The target is a bacterial DUF1330 domain-containing protein.

Target sequence: MIVFEYRFDVLPGKLAEYEKYTKGPGKDLWLKYPGVKSYRVYKSIFGGSTPQRVIQVEVESLDALEKIFSDKKFQKAKEKFHSLVTNVSDSILTVVREGEKK

Starting binder: SKIEEKIAYHERDNRNTLPMFLTAIPILLERDLDNAEDEWLVLGKISKEEYERKAKEITEYYANVHKKVLEHSAQNQPDFGKEIAELKKQ

The predicted pose of the binder on its target:
């Protein structure tokens, strides 16, 4: 299990369109691919620095993520998202250590 | 222009995508090999022979991902021919 994470800010005047996109088309785009386990959208509620928005996508493996990024339909679909946002930064996260409360 | 912005976006995106995967591969390979070694030496859950088989499978898995990343990077340019052709009609 790995997490693909991207951080960004919403462009001025695009907030309503961004919210509609992440509630529907953006979520559905990711969740249709094999190996995607979850899609989460965050906004910072404390702290003044940018970027203030985060999306995290849990993917079962690096191979599954690579298949998504190599798909031409995915590459084209990203244009819509990137028309709504700026300051985009991508990262891949893996669990190093975890615990559960009994 | 709108088409120039799309081209610049995809060129920047392509430049960023390849390094992302190339950086992730050795890190995840090391993690998975370390976990397999711990199963053998620390936890005693698998034999040496099971560890050796697992380590080979892990190495081959990431070698295959690396090969795919390189192959797909050469092909990851969207075709703007339609958009350019339509601009030329105006």
């Amino acid at each position: 299990m790995i997490v693909f994470e991207y951080r960004f800010d919403v462009l001025p005047g695009k907030l309503a369109e961004y919210e509609k996109y992440t509630k529907g088309p953006g979520k559905d785009l990711w969740l249709k691919y094999p190996g995607v386990k979850s899609y989460r959208v965050y906004k910072s509620i404390f702290g003044g620095s940018t970027p203030q928005r985060v999306i995290q996508v849990e993917v079962e493996s690096l191979d599954a993520l690579e298949k998504i990024f190599s798909d031409k339909k995915f590459q084209k679909a990203k244009e819509k998202f990137h028309s709504l946002v700026t300051n985009v930064s991508d990262s891949i996260l893996t669990v190093v250590r975890e615990g559960e409360k009994k | 222009s709108k088409i120039e912005e799309k081209i610049a976006y995809h060129e920047r995106d392509n430049r960023n995508t390849l390094p992302m995967f190339l950086t992730a591969i050795p890190i995840l390979l090391e993690r998975d090999l370390d976990n397999a070694e711990d199963e053998w030496l620390v936890l005693g859950k698998i034999s040496k022979e099971e560890y050796e088989r697992k380590a080979k499978e892990i190495t081959e898995y990431y070698a295959n991902v690396h090969k795919k990343v390189l192959e797909h990077s050469a092909q990851n340019q969207p075709d703007f021919g339609k958009e350019i052709a339509e601009l030329k009609k105006q």

All structures here are models, and the effects on binding are estimates that no experiment has tested.

## Round 1: Position 72

What happens when the binder's His72 changes to Asn? The substitution is predicted to be harmful, so the starting design remains the running best. Histidine, in the binder's second helix, lies against the target's Glu66 and Ser70 and hydrogen bonds to both. Asparagine keeps the bond to Glu66 and still touches Ser70, but loses the rest. The smaller amide probably covers this polar patch less well than the ring.

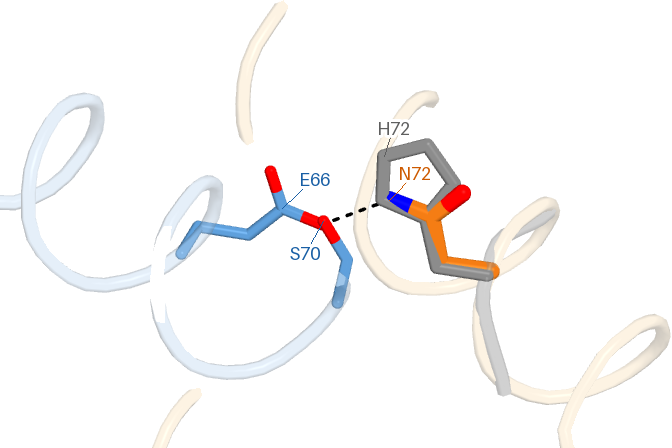
His72 to Asn beside the target's Glu66 and Ser70, with the old side chain in gray, the new one in orange and target residues in blue. The close-ups each come from a single predicted structure, whose polar contacts are dashed; the text goes by what most predictions agree on, which may be fewer bonds.

## Round 2: Positions 24, 61 and 76

How does the binder fare with Ala24 to Met, Tyr61 to Trp and Asn76 to His? The modelled interface deteriorates sharply, leaving no reliable binding pose, and the substitutions are dropped. Originally, Ala24 sits against the target's Leu62, Tyr61 hydrogen bonds to the backbone of target Asp63, and Asn76 bonds to target Gln75. Each replacement is larger, so crowding is plausible, but none can be singled out.

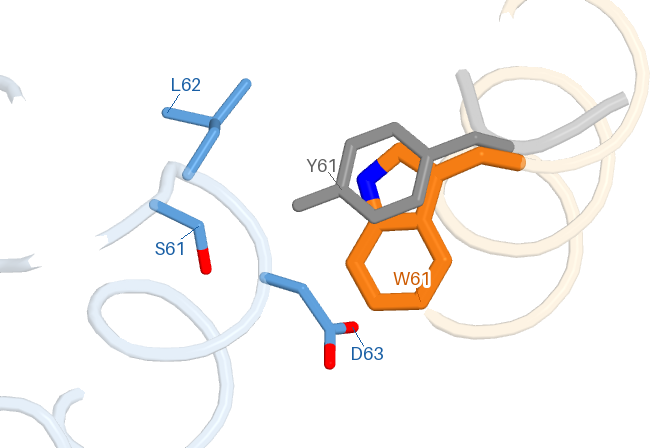
Tyr61 to Trp, laid onto the earlier pose near the target's Ser61, Leu62 and Asp63.

## Round 3: Positions 61 and 68

What about Tyr61 to Thr with Lys68 to Pro? This binder is predicted to bind far more weakly and is set aside. The model cannot place it with confidence. In the running best, both residues engage the target's Asp63, the lysine through a salt bridge. Threonine probably lacks tyrosine's reach, while proline removes the charge and tends to kink a helix. Either could be responsible.

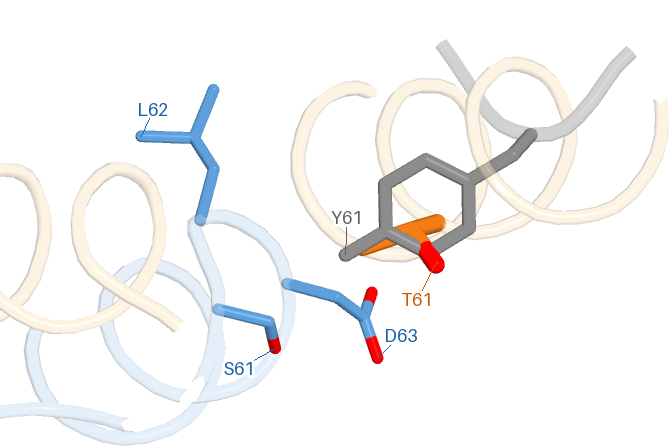
Tyr61 to Thr, overlaid on the earlier pose with the target's Ser61, Leu62 and Asp63.

## Round 4: Position 20

What does Met20 to Val do on its own? It is predicted to be very harmful, with no dependable pose, so methionine stays. From the binder's first helix, Met20 reaches a hydrophobic cluster formed by the target's Phe4, Phe69 and Ile92. Valine is also hydrophobic, but it is short, branched near the backbone and less suited to helices. This site appears to need length as well as nonpolar character.

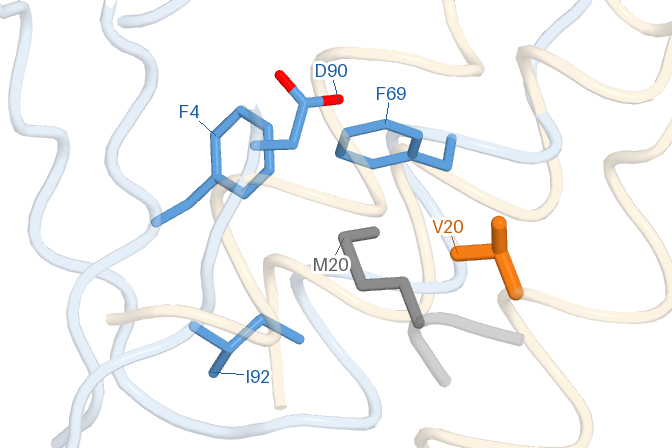
Met20 to Val, superimposed on the earlier pose among the target's Phe4, Phe69, Asp90 and Ile92.

## Round 5: Positions 31 and 40

What comes of Arg31 to His together with Trp40 to Tyr? The modelled interface improves, and the variant becomes the running best. Arginine hydrogen bonds to the target's Thr94, whereas histidine rests against Thr94 and Val96 and bonds to the backbone of Val95. Binder position 40 has no lasting target contact either way. The ring's broader fit may help, though the two substitutions cannot be separated.

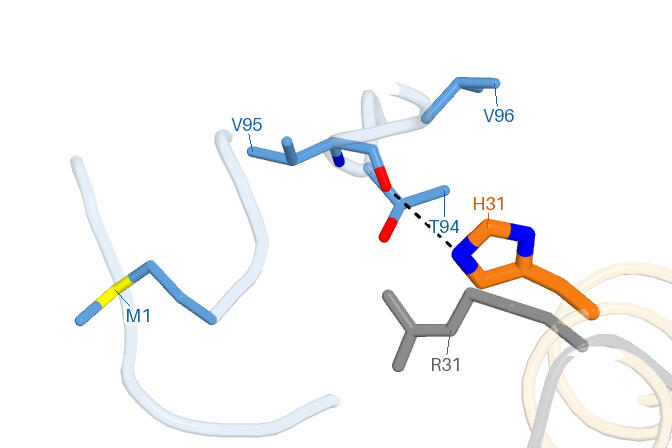
Arg31 to His near the target's Thr94, Val95 and Val96.

## Round 6: Positions 21 and 69

How do Phe21 to Pro and Val69 to Pro play out? Predicted binding is much weaker, no convincing pose emerges, and neither is kept. The binder's Phe21 normally nestles among the target's Leu62, Leu65, Glu66 and Phe69, while its Val69 touches target Glu66. Proline cannot donate a backbone hydrogen bond, so putting one in each helix probably distorts the scaffold, besides removing a large aromatic contact.

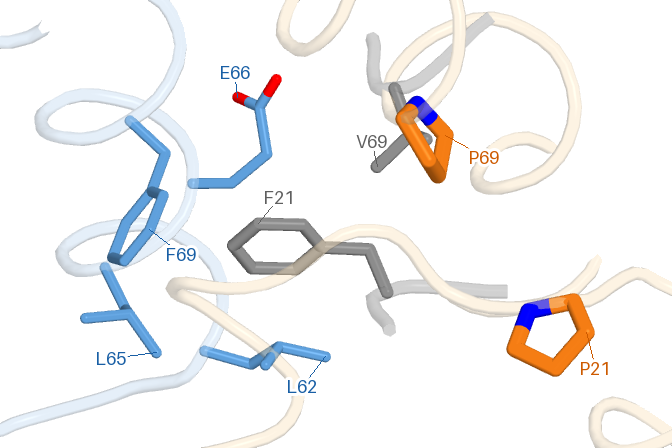
Phe21 to Pro and Val69 to Pro, laid onto the earlier pose by the target's Leu62, Leu65, Glu66 and Phe69.

## Round 7: Positions 14, 31 and 38

What if the binder takes Asn14 to Gln, His31 to Arg and Asp38 to Glu? The combination is predicted to be helpful and is carried forward. The returning arginine trades histidine's contacts for the original hydrogen bond to target Thr94, so histidine is evidently not essential. Positions 14 and 38 make no steady contact. Glutamine and glutamate favor helices more than the residues they replace, which could explain a gain that the contacts do not.

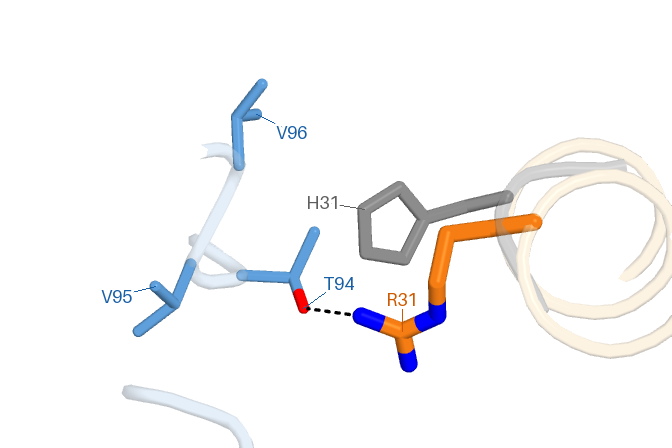
His31 to Arg alongside the target's Thr94, Val95 and Val96.

## Round 8: Positions 21 and 31

Where do Phe21 to Lys and Arg31 to Thr lead? The modelled interface deteriorates severely, its pose becomes uncertain, and the pair is discarded. Lysine brings a charge to the largely hydrophobic site around the target's Leu62, Leu65 and Phe69, where burying it would be costly. Threonine may also be too short to reach target Thr94 as arginine does.

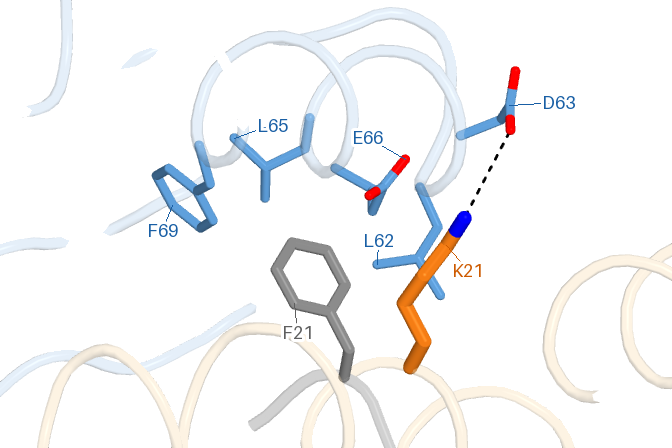
Phe21 to Lys with the target's Leu62, Asp63, Leu65, Glu66 and Phe69.

## Round 9: Positions 9, 21 and 72

What is the effect of Tyr9 to Ser, Phe21 to Leu and His72 to Tyr? Together they are predicted to be very harmful, and the running best stands. No trustworthy pose is found. Serine gives up a ring that lies along the target's Lys78, Glu79 and His82. Leucine offers less surface than Phe21, and tyrosine may be too long for histidine's place beside target Glu66 and Ser70. Their separate effects are unknown.

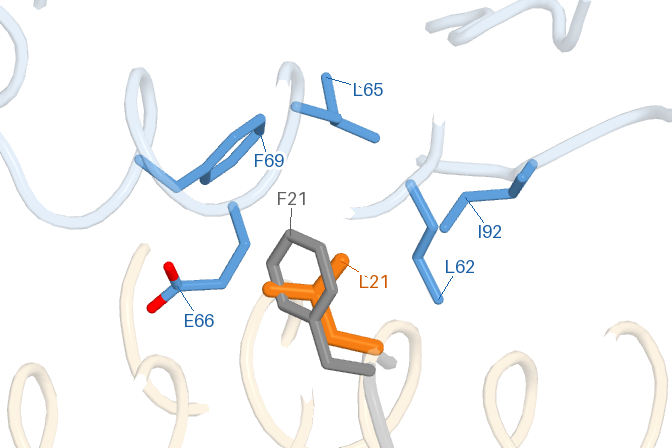
Phe21 to Leu, overlaid on the earlier pose near the target's Leu62, Leu65, Glu66, Phe69 and Ile92.

## Round 10: Positions 47 and 78

Do Ser47 to Thr and Pro78 to Ile make a difference? The binder is predicted to bind more tightly and becomes the running best. Neither position, one in a loop and one in the second helix, holds a steady target contact before or after. Elsewhere, binder Tyr9, Thr17 and Asn76 gain hydrogen bonds to the target's Glu79 backbone, Lys78 and Lys72, respectively, while a few other contacts fade. Removing a helical proline may help the binder settle.

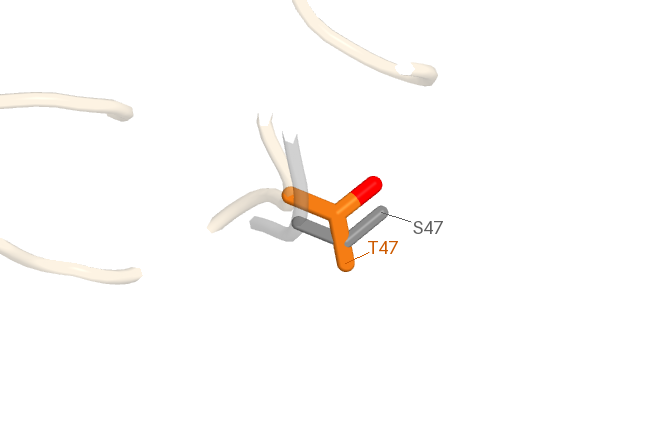
Ser47 to Thr, with no target residue close enough to draw.

## Round 11: Position 88

What follows from Lys88 to Glu? The substitution is predicted to be harmless but brings no clear gain, so it is not adopted. Near the binder's C-terminus, neither side chain engages the target, which likely explains why reversing the charge matters so little. Binder Tyr9 loses its hydrogen bond to the target's Glu79 backbone without evident cost.

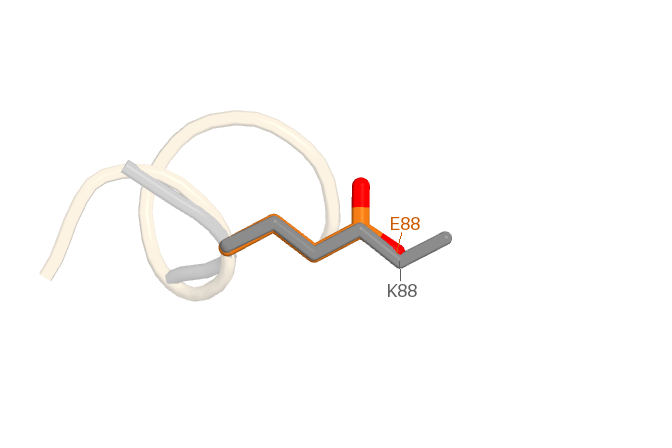
Lys88 to Glu, with no target residue near enough to show.

## Round 12: Positions 6 and 72

How does the design respond to Lys6 to Ile and His72 to Leu? It is predicted to bind far more weakly, cannot be positioned reliably, and goes no further. The binder's Lys6 forms a salt bridge with target Glu79, and its His72 hydrogen bonds to target Glu66. Hydrocarbon side chains can do neither, and may leave those carboxylates without partners.

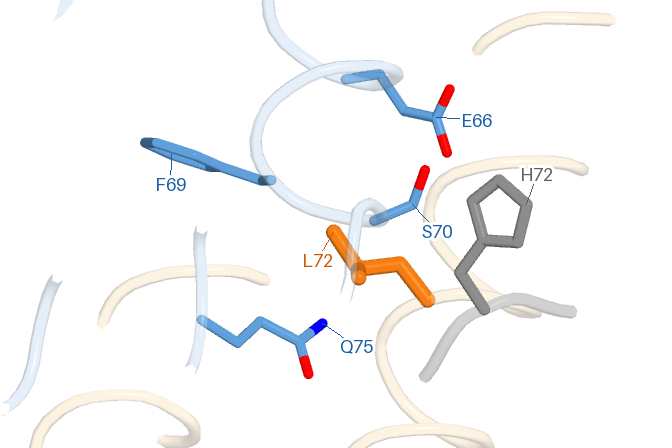
His72 to Leu near the target's Glu66, Phe69, Ser70 and Gln75.

## Round 13: Positions 9 and 61

What do Tyr9 to Leu and Tyr61 to Ser bring? The modelled interface deteriorates, so both tyrosines stay. Leu9 only grazes the target's Glu79 and His82, which the ring covers. Ser61 on the binder loses tyrosine's hydrogen bonds to the target's Ser61 and Asp63 backbone. New bonds from binder Arg12 to target His82 and binder His72 to target Ser70 apparently cannot compensate.

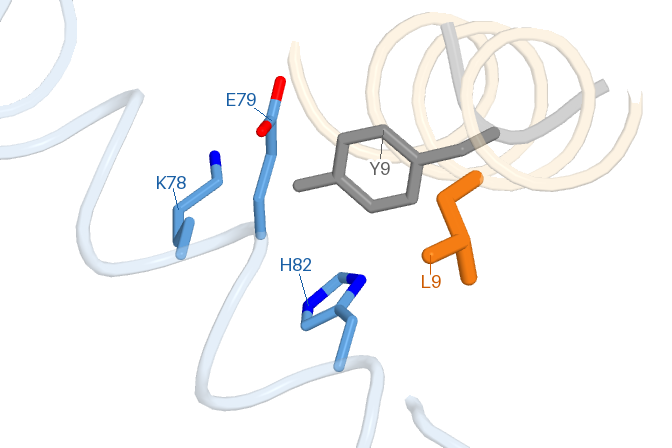
Tyr9 to Leu beside the target's Lys78, Glu79 and His82.

## Round 14: Position 19

Does Pro19 to Lys matter? It is predicted to be helpful and joins the running best. Neither residue makes steady contact with the target, and binder Thr17 even loses its contact with target Phe69, so the contacts do not explain the gain. Position 19 does sit just before Met20 and Phe21, and replacing its proline plausibly steadies the helix that presents them.

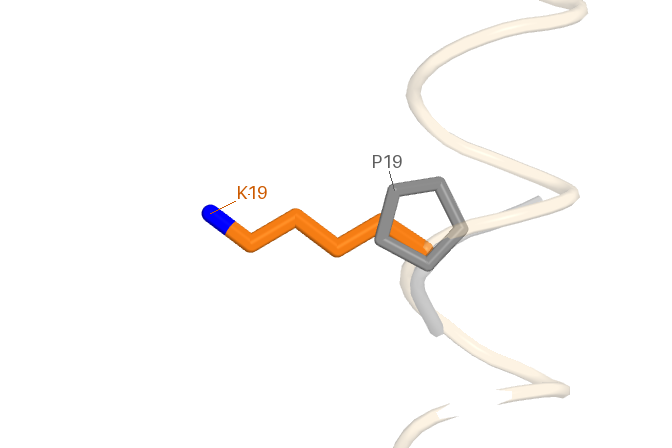
Pro19 to Lys, with no target residue within drawing range.

## Round 15: Positions 21 and 61

How do Phe21 to Met and Tyr61 to Leu affect things? Binding is predicted to be weaker, and the pair is left behind. Methionine still meets the target's Leu62, Glu66 and Phe69 but misses Leu65, suggesting that it fills the site less completely. Leucine has no hydroxyl and keeps none of Tyr61's target contacts. Both losses may contribute.

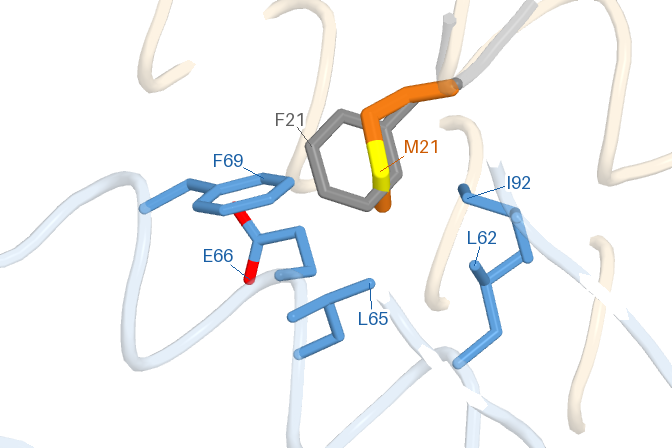
Phe21 to Met among the target's Leu62, Leu65, Glu66, Phe69 and Ile92.

## Round 16: Positions 13, 25 and 31

What results from Asp13 to Trp, Ile25 to Tyr and Arg31 to Met? The modelled interface holds about level, and the running best is retained. Tryptophan exchanges a salt bridge with target Lys78 for contact with Phe69, Phe74, Gln75 and Lys78, including a hydrogen bond to Gln75. Position 25 still just brushes target Leu62. Met31 touches target Thr94 without hydrogen bonding, and binder Lys6 loses its salt bridge. Gains and losses may simply cancel.

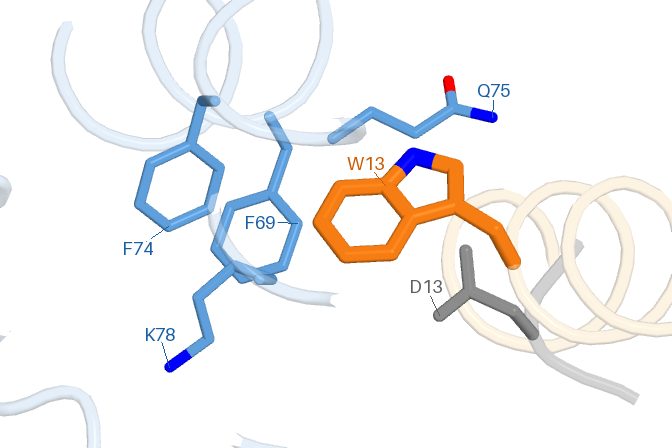
Asp13 to Trp with the target's Phe69, Phe74, Gln75 and Lys78.

## Round 17: Positions 62 and 76

What happens with Tyr62 to Arg and Asn76 to Ser? The pair is predicted to be harmful and is not kept. Arginine scarcely meets the target's Leu62, a hydrophobic side chain that tyrosine leans against. The shorter serine loses asparagine's hydrogen bonds to target Lys72 and Gln75. Binder Tyr61 also loses its hydrogen bonds, suggesting that the disturbance spreads along the second helix.

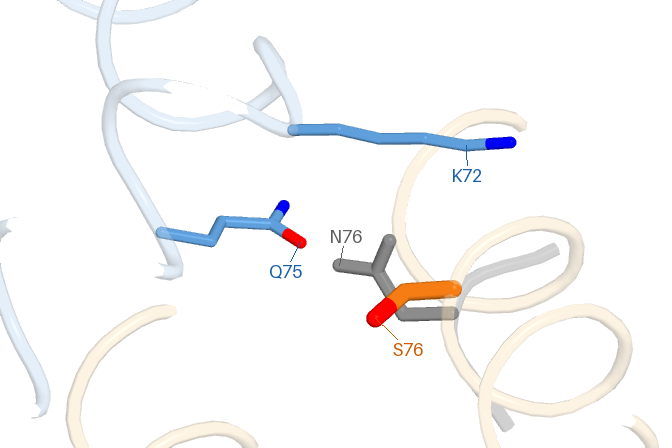
Asn76 to Ser near the target's Lys72 and Gln75.

## The resulting design

The overall best comes from round 14 and is predicted to bind far more tightly than the start, with a confidently modelled interface. It carries Asn14 to Gln, Pro19 to Lys, Asp38 to Glu, Trp40 to Tyr, Ser47 to Thr and Pro78 to Ile.

Final binder: SKIEEKIAYHERDQRNTLKMFLTAIPILLERDLDNAEEEYLVLGKITKEEYERKAKEITEYYANVHKKVLEHSAQNQIDFGKEIAELKKQ

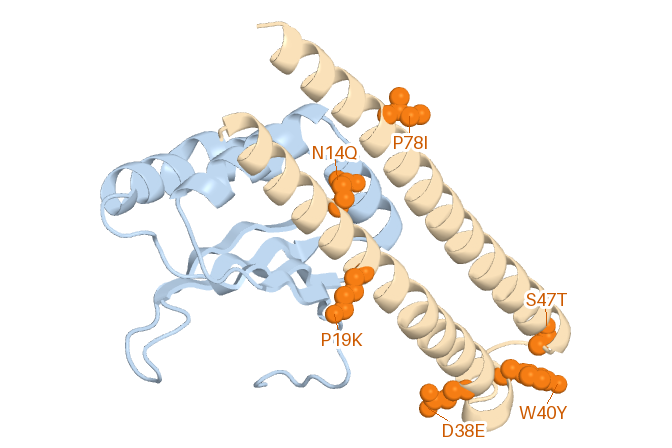
The final complex, with the target in pale blue, the binder in pale orange and side chains that differ from the start as orange spheres.

## What this target wants

The predictions favor a hydrophobic center, with the binder's long Met20 reaching target Phe4, Phe69 and Ile92, and its aromatic Phe21 among target Leu62, Leu65 and Phe69. Binder Ala24, Leu28, Tyr62 and Val65 surround target Leu62. The evidence for Met20 is direct, while Phe21 only ever changes alongside other residues.

Around that center, the models favor polar groups with enough reach. Binder Tyr61 and Lys68 meet target Asp63, His72 meets target Glu66, Asn76 meets target Lys72 and Gln75, and Lys6 and Tyr9 meet target Glu79. Binder positions 13 and 31 appear more flexible.

The predictions argue against shrinking these anchors, putting charge in the hydrophobic center or placing proline in the helices. Every lasting substitution lies at a position without steady target contact, which suggests keeping the contacting side chains and improving the helices that hold them.